# Variants of a nanobody against a Streptomyces zinc-ribbon domain-containing protein

Target, a zinc-ribbon domain-containing protein from Streptomyces: MGYELRAQYAEGASPSSAGPLLEIWHMTEEGETQALCGRRLDPAAWTQPSTAWGTPAADPFCRECGVRYLRMGVG

Starting binder, a nanobody (VHH): QVQLQESGGGLVQPGGSLRLSCAASGFTFSKYIMSWVRQAPGEGREWVSGIMPNGSFKDYADSVKGRFTIARDNVKNTLYLLMDSLKSDDTAVYYCAKRDGELGTYQPIVYHSWGQGTQVTVSS

Folding the sequences together gives this model.
Amino acid sequence: MGYELRAQYAEGASPSSAGPLLEIWHMTEEGETQALCGRRLDPAAWTQPSTAWGTPAADPFCRECGVRYLRMGVG
Amino acid sequence: QVQLQESGGGLVQPGGSLRLSCAASGFTFSKYIMSWVRQAPGEGREWVSGIMPNGSFKDYADSVKGRFTIARDNVKNTLYLLMDSLKSDDTAVYYCAKRDGELGTYQPIVYHSWGQGTQVTVSS
């Protein structure tokens, strides 16, 4: 099972807009549009590998997604 | 072979402090999510805290938030748990745990590699 990052854009923005209209990055299961925090994201939104988490490429990042991902696998 | 060795446990009075260490070897420590997990006698495991490979994100169980601090030293391949304001409810064996798979790989999200544990006892 794999994970990726998917963008949430500012209201009214689109993936094709010029310049950074990104609001925040979320984590999803690969191919899914619902983030770990429960937010539904645009299927056409930009994605990037989960290895971008914690780097400038994925800043800002949804804290709740990070919390949920960190706690996986323990119970 | 992955090896994790915890140390720094002991007997302390309520309100005391301890610093736990976990020496890691047999894998590229800086590429893995690491956690502290504790287990009191007769109870299930409780996740205490976890930290990203590069240390930029960390989180804590509500029961320890504000009292415990997780840290990692990727040069020395060592994970730490700084425990302040200890209570009797913190009495447990504390384990260092390595999550399977590097961040970004298609692997089951599970902790298969654990240390032997270090006993923390908080009693008056």
């Amino acid at each position: 099972m794999g994970y990726e990052l998917r963008a949430q854009y500012a209201e009214g923005a689109s993936p094709s807009s010029a310049g950074p209209l990104l609001e925040i990055w979320h984590m999803t299961e690969e191919g899914e549009t619902q983030a770990l925090c429960g937010r539904r994201l645009d299927p056409a939104a930009w994605t990037q590998p989960s290895t971008a988490w914690g780097t400038p490429a994925a800043d800002p990042f949804c804290r709740e997604c990070g919390v949920r991902y960190l706690r996986m696998g323990v119970g | 072979q992955v090896q994790l060795q915890e140390s720094g446990g002991g007997l302390v009075q309520p309100g005391g402090s301890l610093r736990l260490s976990c020496a890691a070897s047999g894998f590229t420590f800086s590429k893995y999510i690491m956690s502290w997990v504790r287990q009191a006698p007769g109870e299930g495991r409780e996740w205490v805290s976890g930290i990203m490979p590069n240390g930029s994100f960390k989180d804590y169980a509500d029961s320890v938030k504000g009292r415990f601090t997780i840290a990692r030293d990727n040069v020395k391949n060592t994970l730490y748990l700084l425990m302040d304001s200890l209570k009797s409810d913190d009495t447990a064996v504390y384990y260092c745990a390595k999550r399977d798979g590097e961040l970004g790989t298609y692997q089951p999200i599970v902790y298969h590699s654990w240390g032997q544990g270090t006993q923390v006892t908080v009693s008056s």

The site centred on a target helix bearing R63, G66, V67, Y69, L70 and R71, flanked by loop residues W53 and M72 to V74. Binder I33 and F57 lay against the helix, while D59 formed salt bridges with its arginines. From CDR3, R99 hydrogen-bonded to the target backbone at the helix end, and L103, I109 and Y111 covered nearby surface.

Residues are numbered sequentially along each chain, without an antibody scheme. All structures and outcomes here were computed rather than measured, and real binding may differ. Each round tested a mutation on the best design so far, called the reference.

## Round 1: L103F

Under L103F, predicted affinity for the target held steady. In CDR3, the leucine had touched target W53 and Y69. Phenylalanine kept both and reached target S50 and T51, while binder S56 met target G54. The broader footprint brought no evident advantage, and the starting design remained the reference.

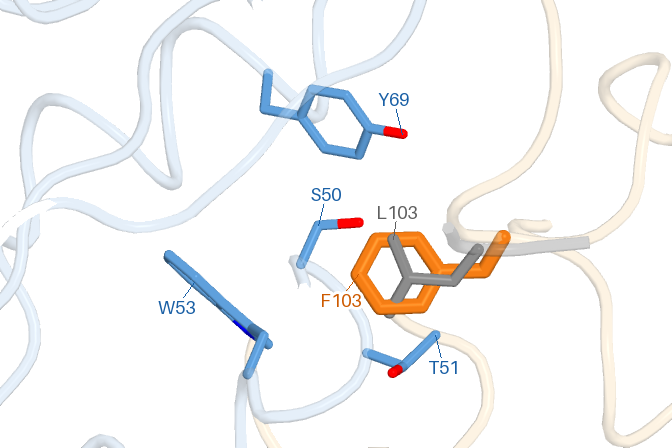
L103F beside target S50, T51, W53 and Y69, with the old side chain in gray, the new one in orange and target residues in blue. These views use one predicted model apiece and draw its polar contacts as dashes; the description keeps to bonds found in a majority of the models.

## Round 2: L103K

Carrying L103K, the binder was expected to attach about as firmly as the reference. Lysine left target W53 and Y69 and only grazed M1. Binder M52 and S56 picked up target L70 and G54, respectively, which may have offset the lost hydrophobic contact. Leucine stayed.

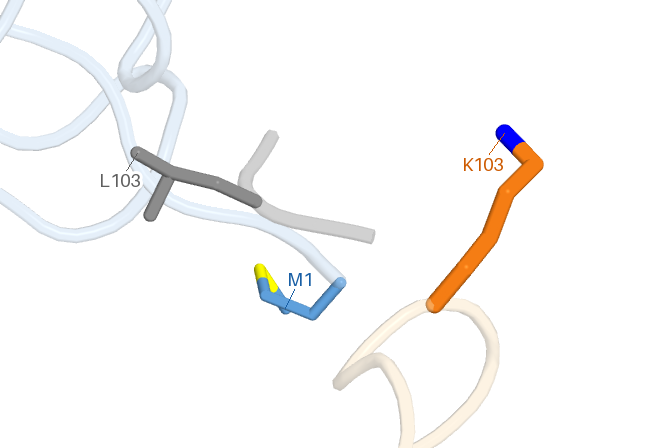
L103K near target M1, with the old binder superposed on the new pose.

## Round 3: F57L

Built from the reference, the F57L variant was modelled as neither stronger nor weaker. The smaller CDR2 side chain still covered the target helix, exchanging target W53 for F61. Binder M52 gained target G66 and L70, while binder D59 lost its salt bridge to target R63. An aliphatic group apparently served as well as a ring, and the mutation was not kept.

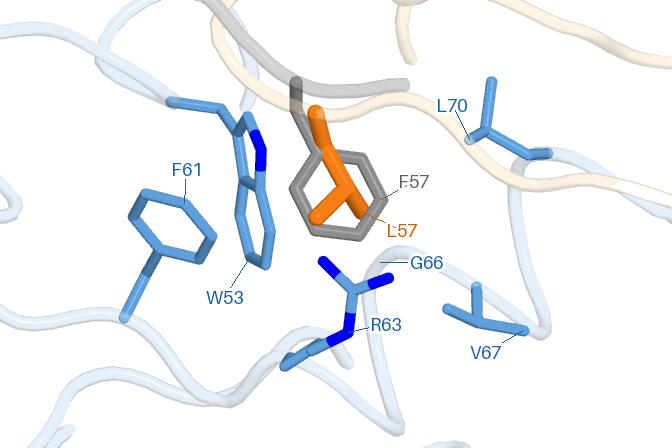
F57L with target W53, F61, R63, G66, V67 and L70.

## Round 4: I33V

With I33V, computed affinity went up. In CDR1, isoleucine had contacted target Y69 and L70, whereas valine, one carbon smaller, touched only L70. Binder M52 now reached both, although binder Y111 lost target V74. Trimming the side chain while keeping it hydrophobic may have let M52 settle against the helix. This variant became the reference.

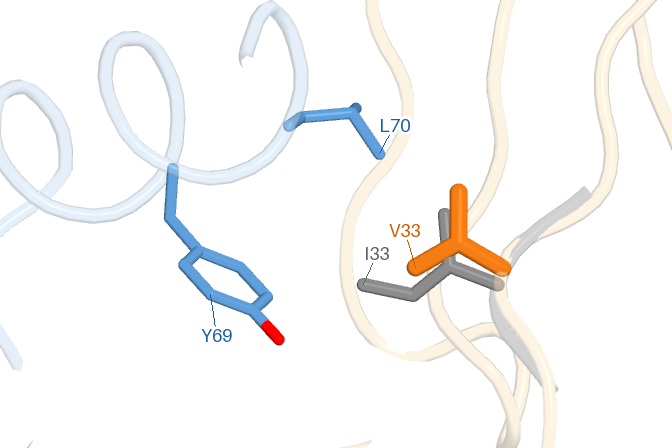
I33V beside target Y69 and L70.

## Round 5: L103W

The binder bearing L103W was predicted to hold the target with much the same firmness. Leucine in the new reference lay against target S50 and Y69, and the indole instead covered S50, T51 and W53. Binder N54 gained a hydrogen bond to the target W53 backbone, but those from binder R99 to target L70 and binder Y106 to target E30 disappeared. The changes seemed to cancel, and the reference stood.

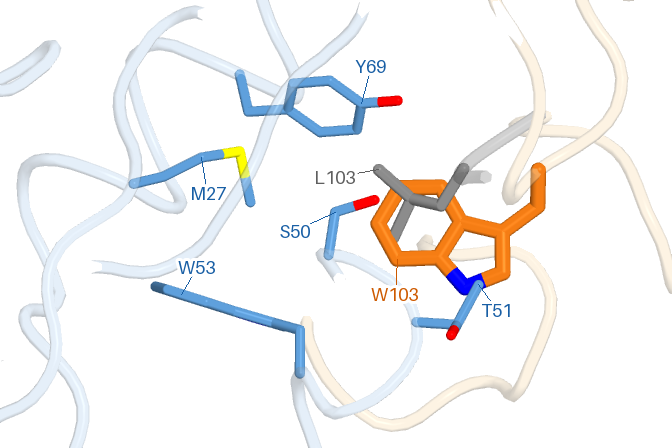
L103W among target M27, S50, T51, W53 and Y69.

## Round 6: L103P

The L103P variant came out neither stronger nor weaker in the prediction. Proline traded target S50 and Y69 for T51, and binder Y106 lost target G2 and E30. That even a backbone-constraining residue was tolerated suggested that this reference depended little on position 103. Proline was not carried forward.

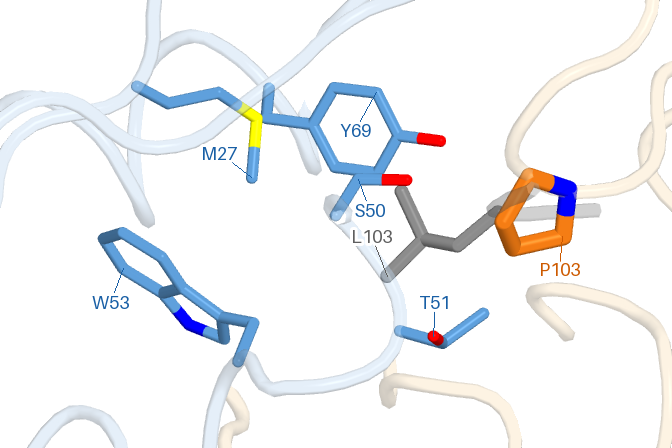
L103P with target M27, S50, T51, W53 and Y69.

## Round 7: R99W

Under R99W, predicted affinity fell sharply. The CDR3 arginine had rested on target Y69 and hydrogen-bonded to the backbone of Y69, L70 and M72. A guanidinium group suits the exposed carbonyls at a helix end, and a rigid indole probably could not stand in for it. The variant had no reliable pose in which to check this, and arginine was retained.

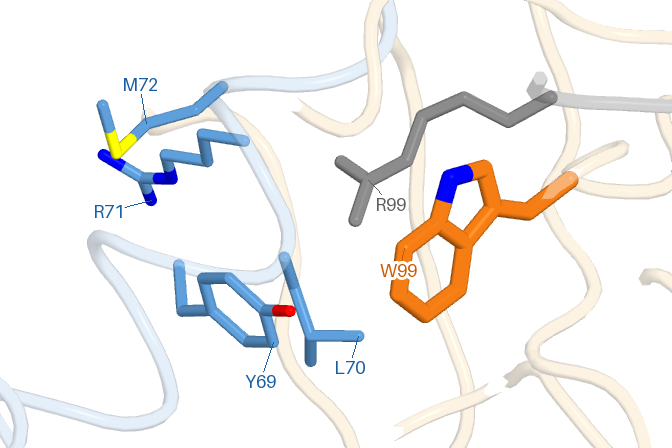
R99W beside target Y69, L70, R71 and M72.

## Round 8: M52W

Carrying M52W, the binder was expected to attach less firmly. The flexible CDR2 methionine had fitted among target W53, Y69 and L70. Tryptophan may have been too bulky for that space, although its placement was too uncertain to assign contacts. The reference was unchanged.

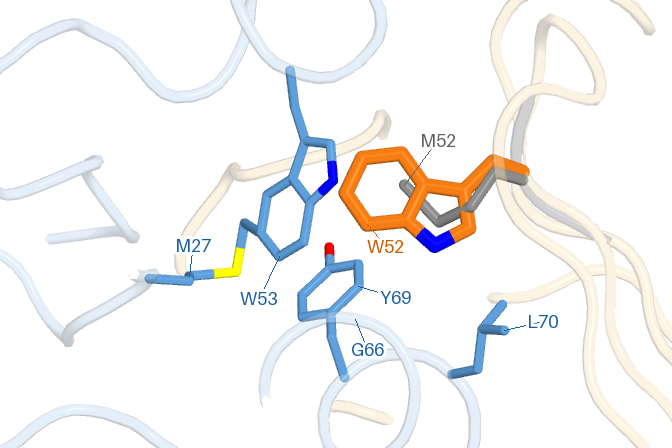
M52W among target M27, W53, G66, Y69 and L70.

## Round 9: D59V

Made from the same reference, D59V was computed to be an equally strong binder. This CDR2 position exchanged a salt bridge with target R71 for hydrophobic contact with V67 and L70, which plausibly compensated. Hydrogen bonds elsewhere shifted as they had with L103W. Aspartate stayed, though its charge appeared dispensable.

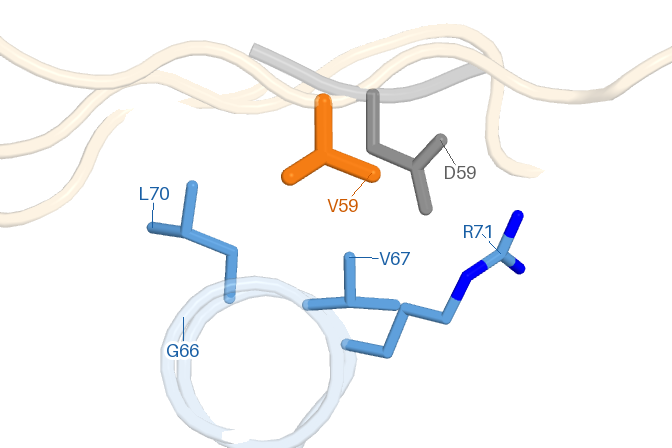
D59V next to target G66, V67, L70 and R71.

## Round 10: F57W

With F57W, modelled affinity stayed level. Tryptophan kept target R63, G66 and L70 and swapped F61 and V67 for W53. Binder framework residue W47 gained target V67 and L70, but binder V33, M52 and D59 lost their respective links to target L70, Y69 and R71. The larger ring seemed merely to redistribute contact along the helix, and it was not adopted.

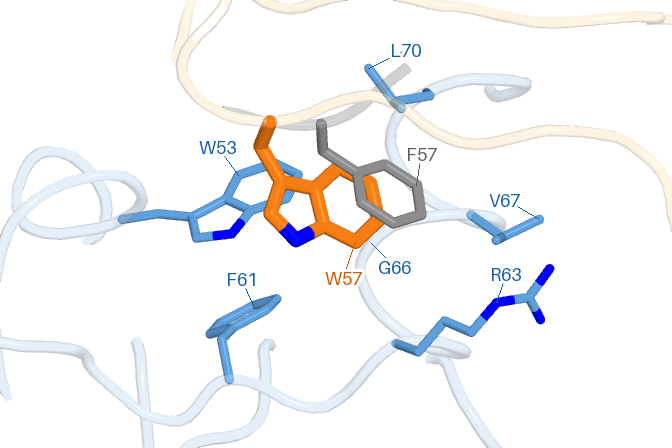
F57W against target W53, F61, R63, G66, V67 and L70.

## Round 11: V33T

The binder carrying V33T was predicted to grip the target less firmly. Valine had rested against target L70, and threonine could not be placed with confidence. Because the two are similar in shape, the likely cost was a hydroxyl facing a hydrophobic surface. Valine was kept.

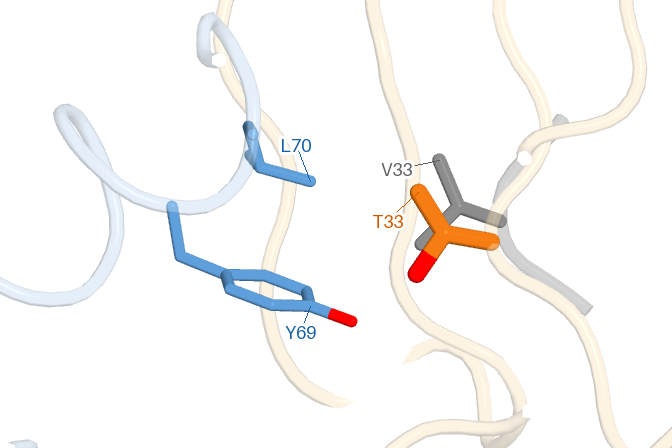
V33T beside target Y69 and L70.

## Round 12: T105A

The T105A variant was neither stronger nor weaker than the reference in the model. Both threonine and alanine only brushed target M1 and G2, so this CDR3 side chain probably contributed little. Binder N54 gained a hydrogen bond to the target backbone at W53, while binder R99 lost its bond at target L70. The mutation was set aside.

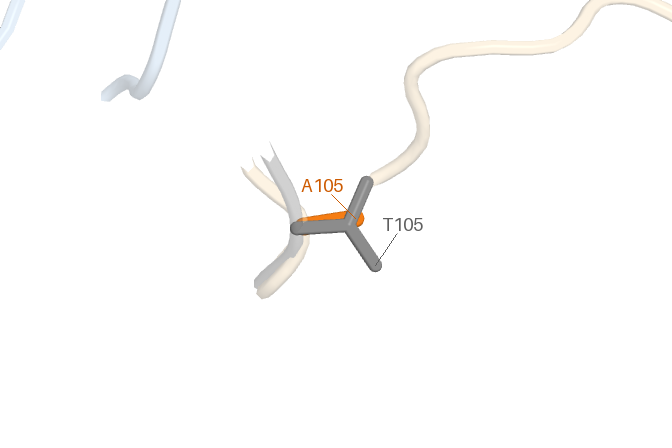
T105A, with no target residue near enough to be drawn.

## Round 13: I109E

Under I109E, expected affinity went down. The CDR3 isoleucine had nestled among target Y3, Y69 and M72. Glutamate kept only M72 of these, and binder Y106 lost target E30. A new main-chain hydrogen bond to target G73 and contact between binder Y111 and target V74 did not make up the difference. A carboxylate was probably a poor match for this hydrophobic patch, and isoleucine remained.

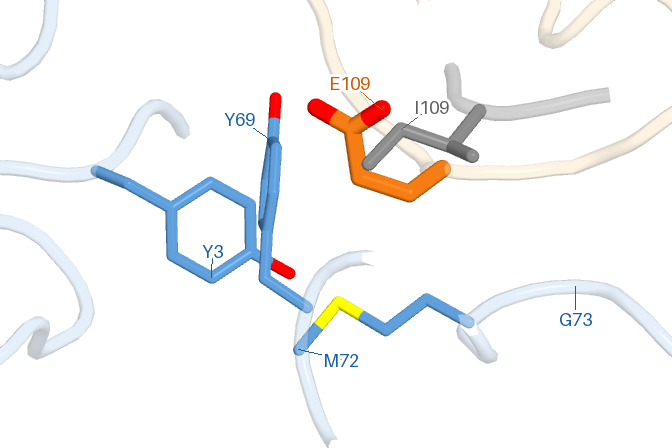
I109E with target Y3, Y69, M72 and G73.

## Round 14: Y111R

Carrying Y111R, the binder was predicted to attach more firmly. The CDR3 tyrosine had leaned on target G73, whereas arginine found no lasting partner, so its own contacts did not explain the gain.

Elsewhere, the backbone of binder G104 formed hydrogen bonds with target Y69 and the Y3 main chain, and binder Y106 met target Y3. Hydrogen bonds were lost from binder R99 to target L70 and M72, and from binder Y106 to target E30. The benefit may have come from a reseating of CDR3. Y111R joined I33V in the reference.

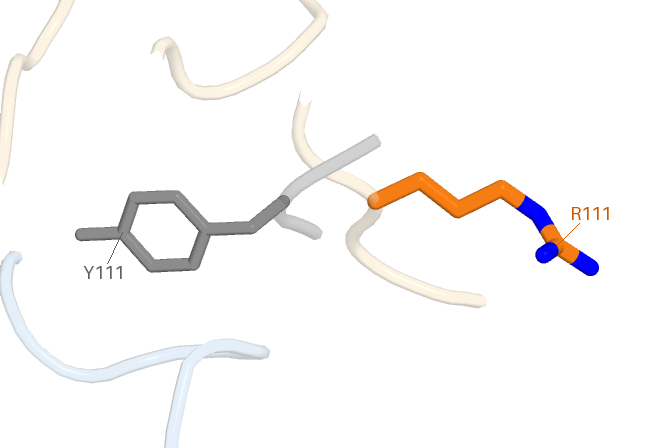
Y111R, with the old binder superposed on the new pose and no target residue near enough to be drawn.

## Round 15: L103F

Built on the updated reference, the L103F variant was the stronger binder in the prediction. Leucine had by now touched only target Y69, while phenylalanine spanned M27, S50, W53 and Y69. Binder M52 also gained target G66, and binder N54 hydrogen-bonded to the target W53 backbone.

The same mutation had been neutral in round 1, so I33V, Y111R or both had presumably positioned the loop to make use of a ring in this aromatic patch. The variant became the reference.

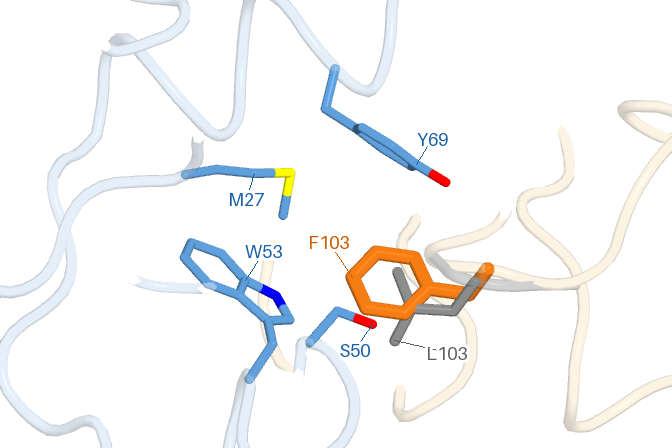
L103F among target M27, S50, W53 and Y69.

## Round 16: G104V

With G104V, computed affinity dropped steeply. The CDR3 glycine's backbone hydrogen bonds to target Y3 and Y69 gave way to a valine contact with target T51. Binder R99 regained its bond to target L70 but lost contact with M72, and binder M52 lost target G66. A branched side chain probably prevented the close approach or backbone conformation that glycine allowed. Glycine was retained.

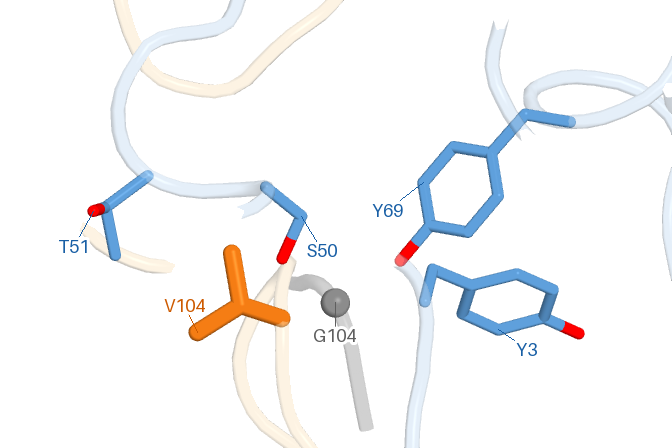
G104V with target Y3, S50, T51 and Y69.

## The final design: I33V, L103F and Y111R

The highest-ranked variant came from round 15: QVQLQESGGGLVQPGGSLRLSCAASGFTFSKYVMSWVRQAPGEGREWVSGIMPNGSFKDYADSVKGRFTIARDNVKNTLYLLMDSLKSDDTAVYYCAKRDGEFGTYQPIVRHSWGQGTQVTVSS

It was predicted to bind far better than the start, and its modelled interface was moderately confident.

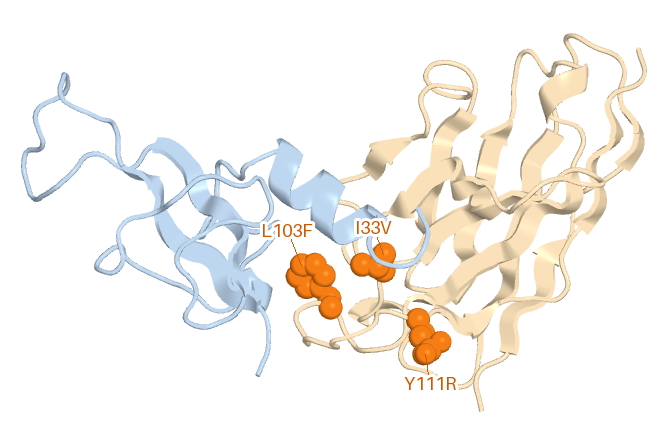
The whole final complex, with the target in pale blue, the binder in pale orange and the side chains from I33V, L103F and Y111R as orange spheres.

## What this target wants from a binder

The predictions favored close hydrophobic cover around target W53, Y69, L70 and M72. On the binder, that meant a small nonpolar valine at 33, a flexible methionine at 52 and an aliphatic isoleucine at 109. Phenylalanine at 103 helped in the design that already carried V33 and R111.

They also favored polar anchors to the target backbone, with binder R99 at the helix end and G104 alongside the strand bearing target Y3. Arginine was preferred to tyrosine at binder position 111, apparently for an indirect reason. Binder positions 57, 59 and 105 were more forgiving, accepting leucine or tryptophan at 57, valine at 59 and alanine at 105.

The changes to avoid in the binder, by these predictions, were added polarity at 33, negative charge at 109, a bulky ring at 52 and, above all, tryptophan in place of R99 or valine in place of G104.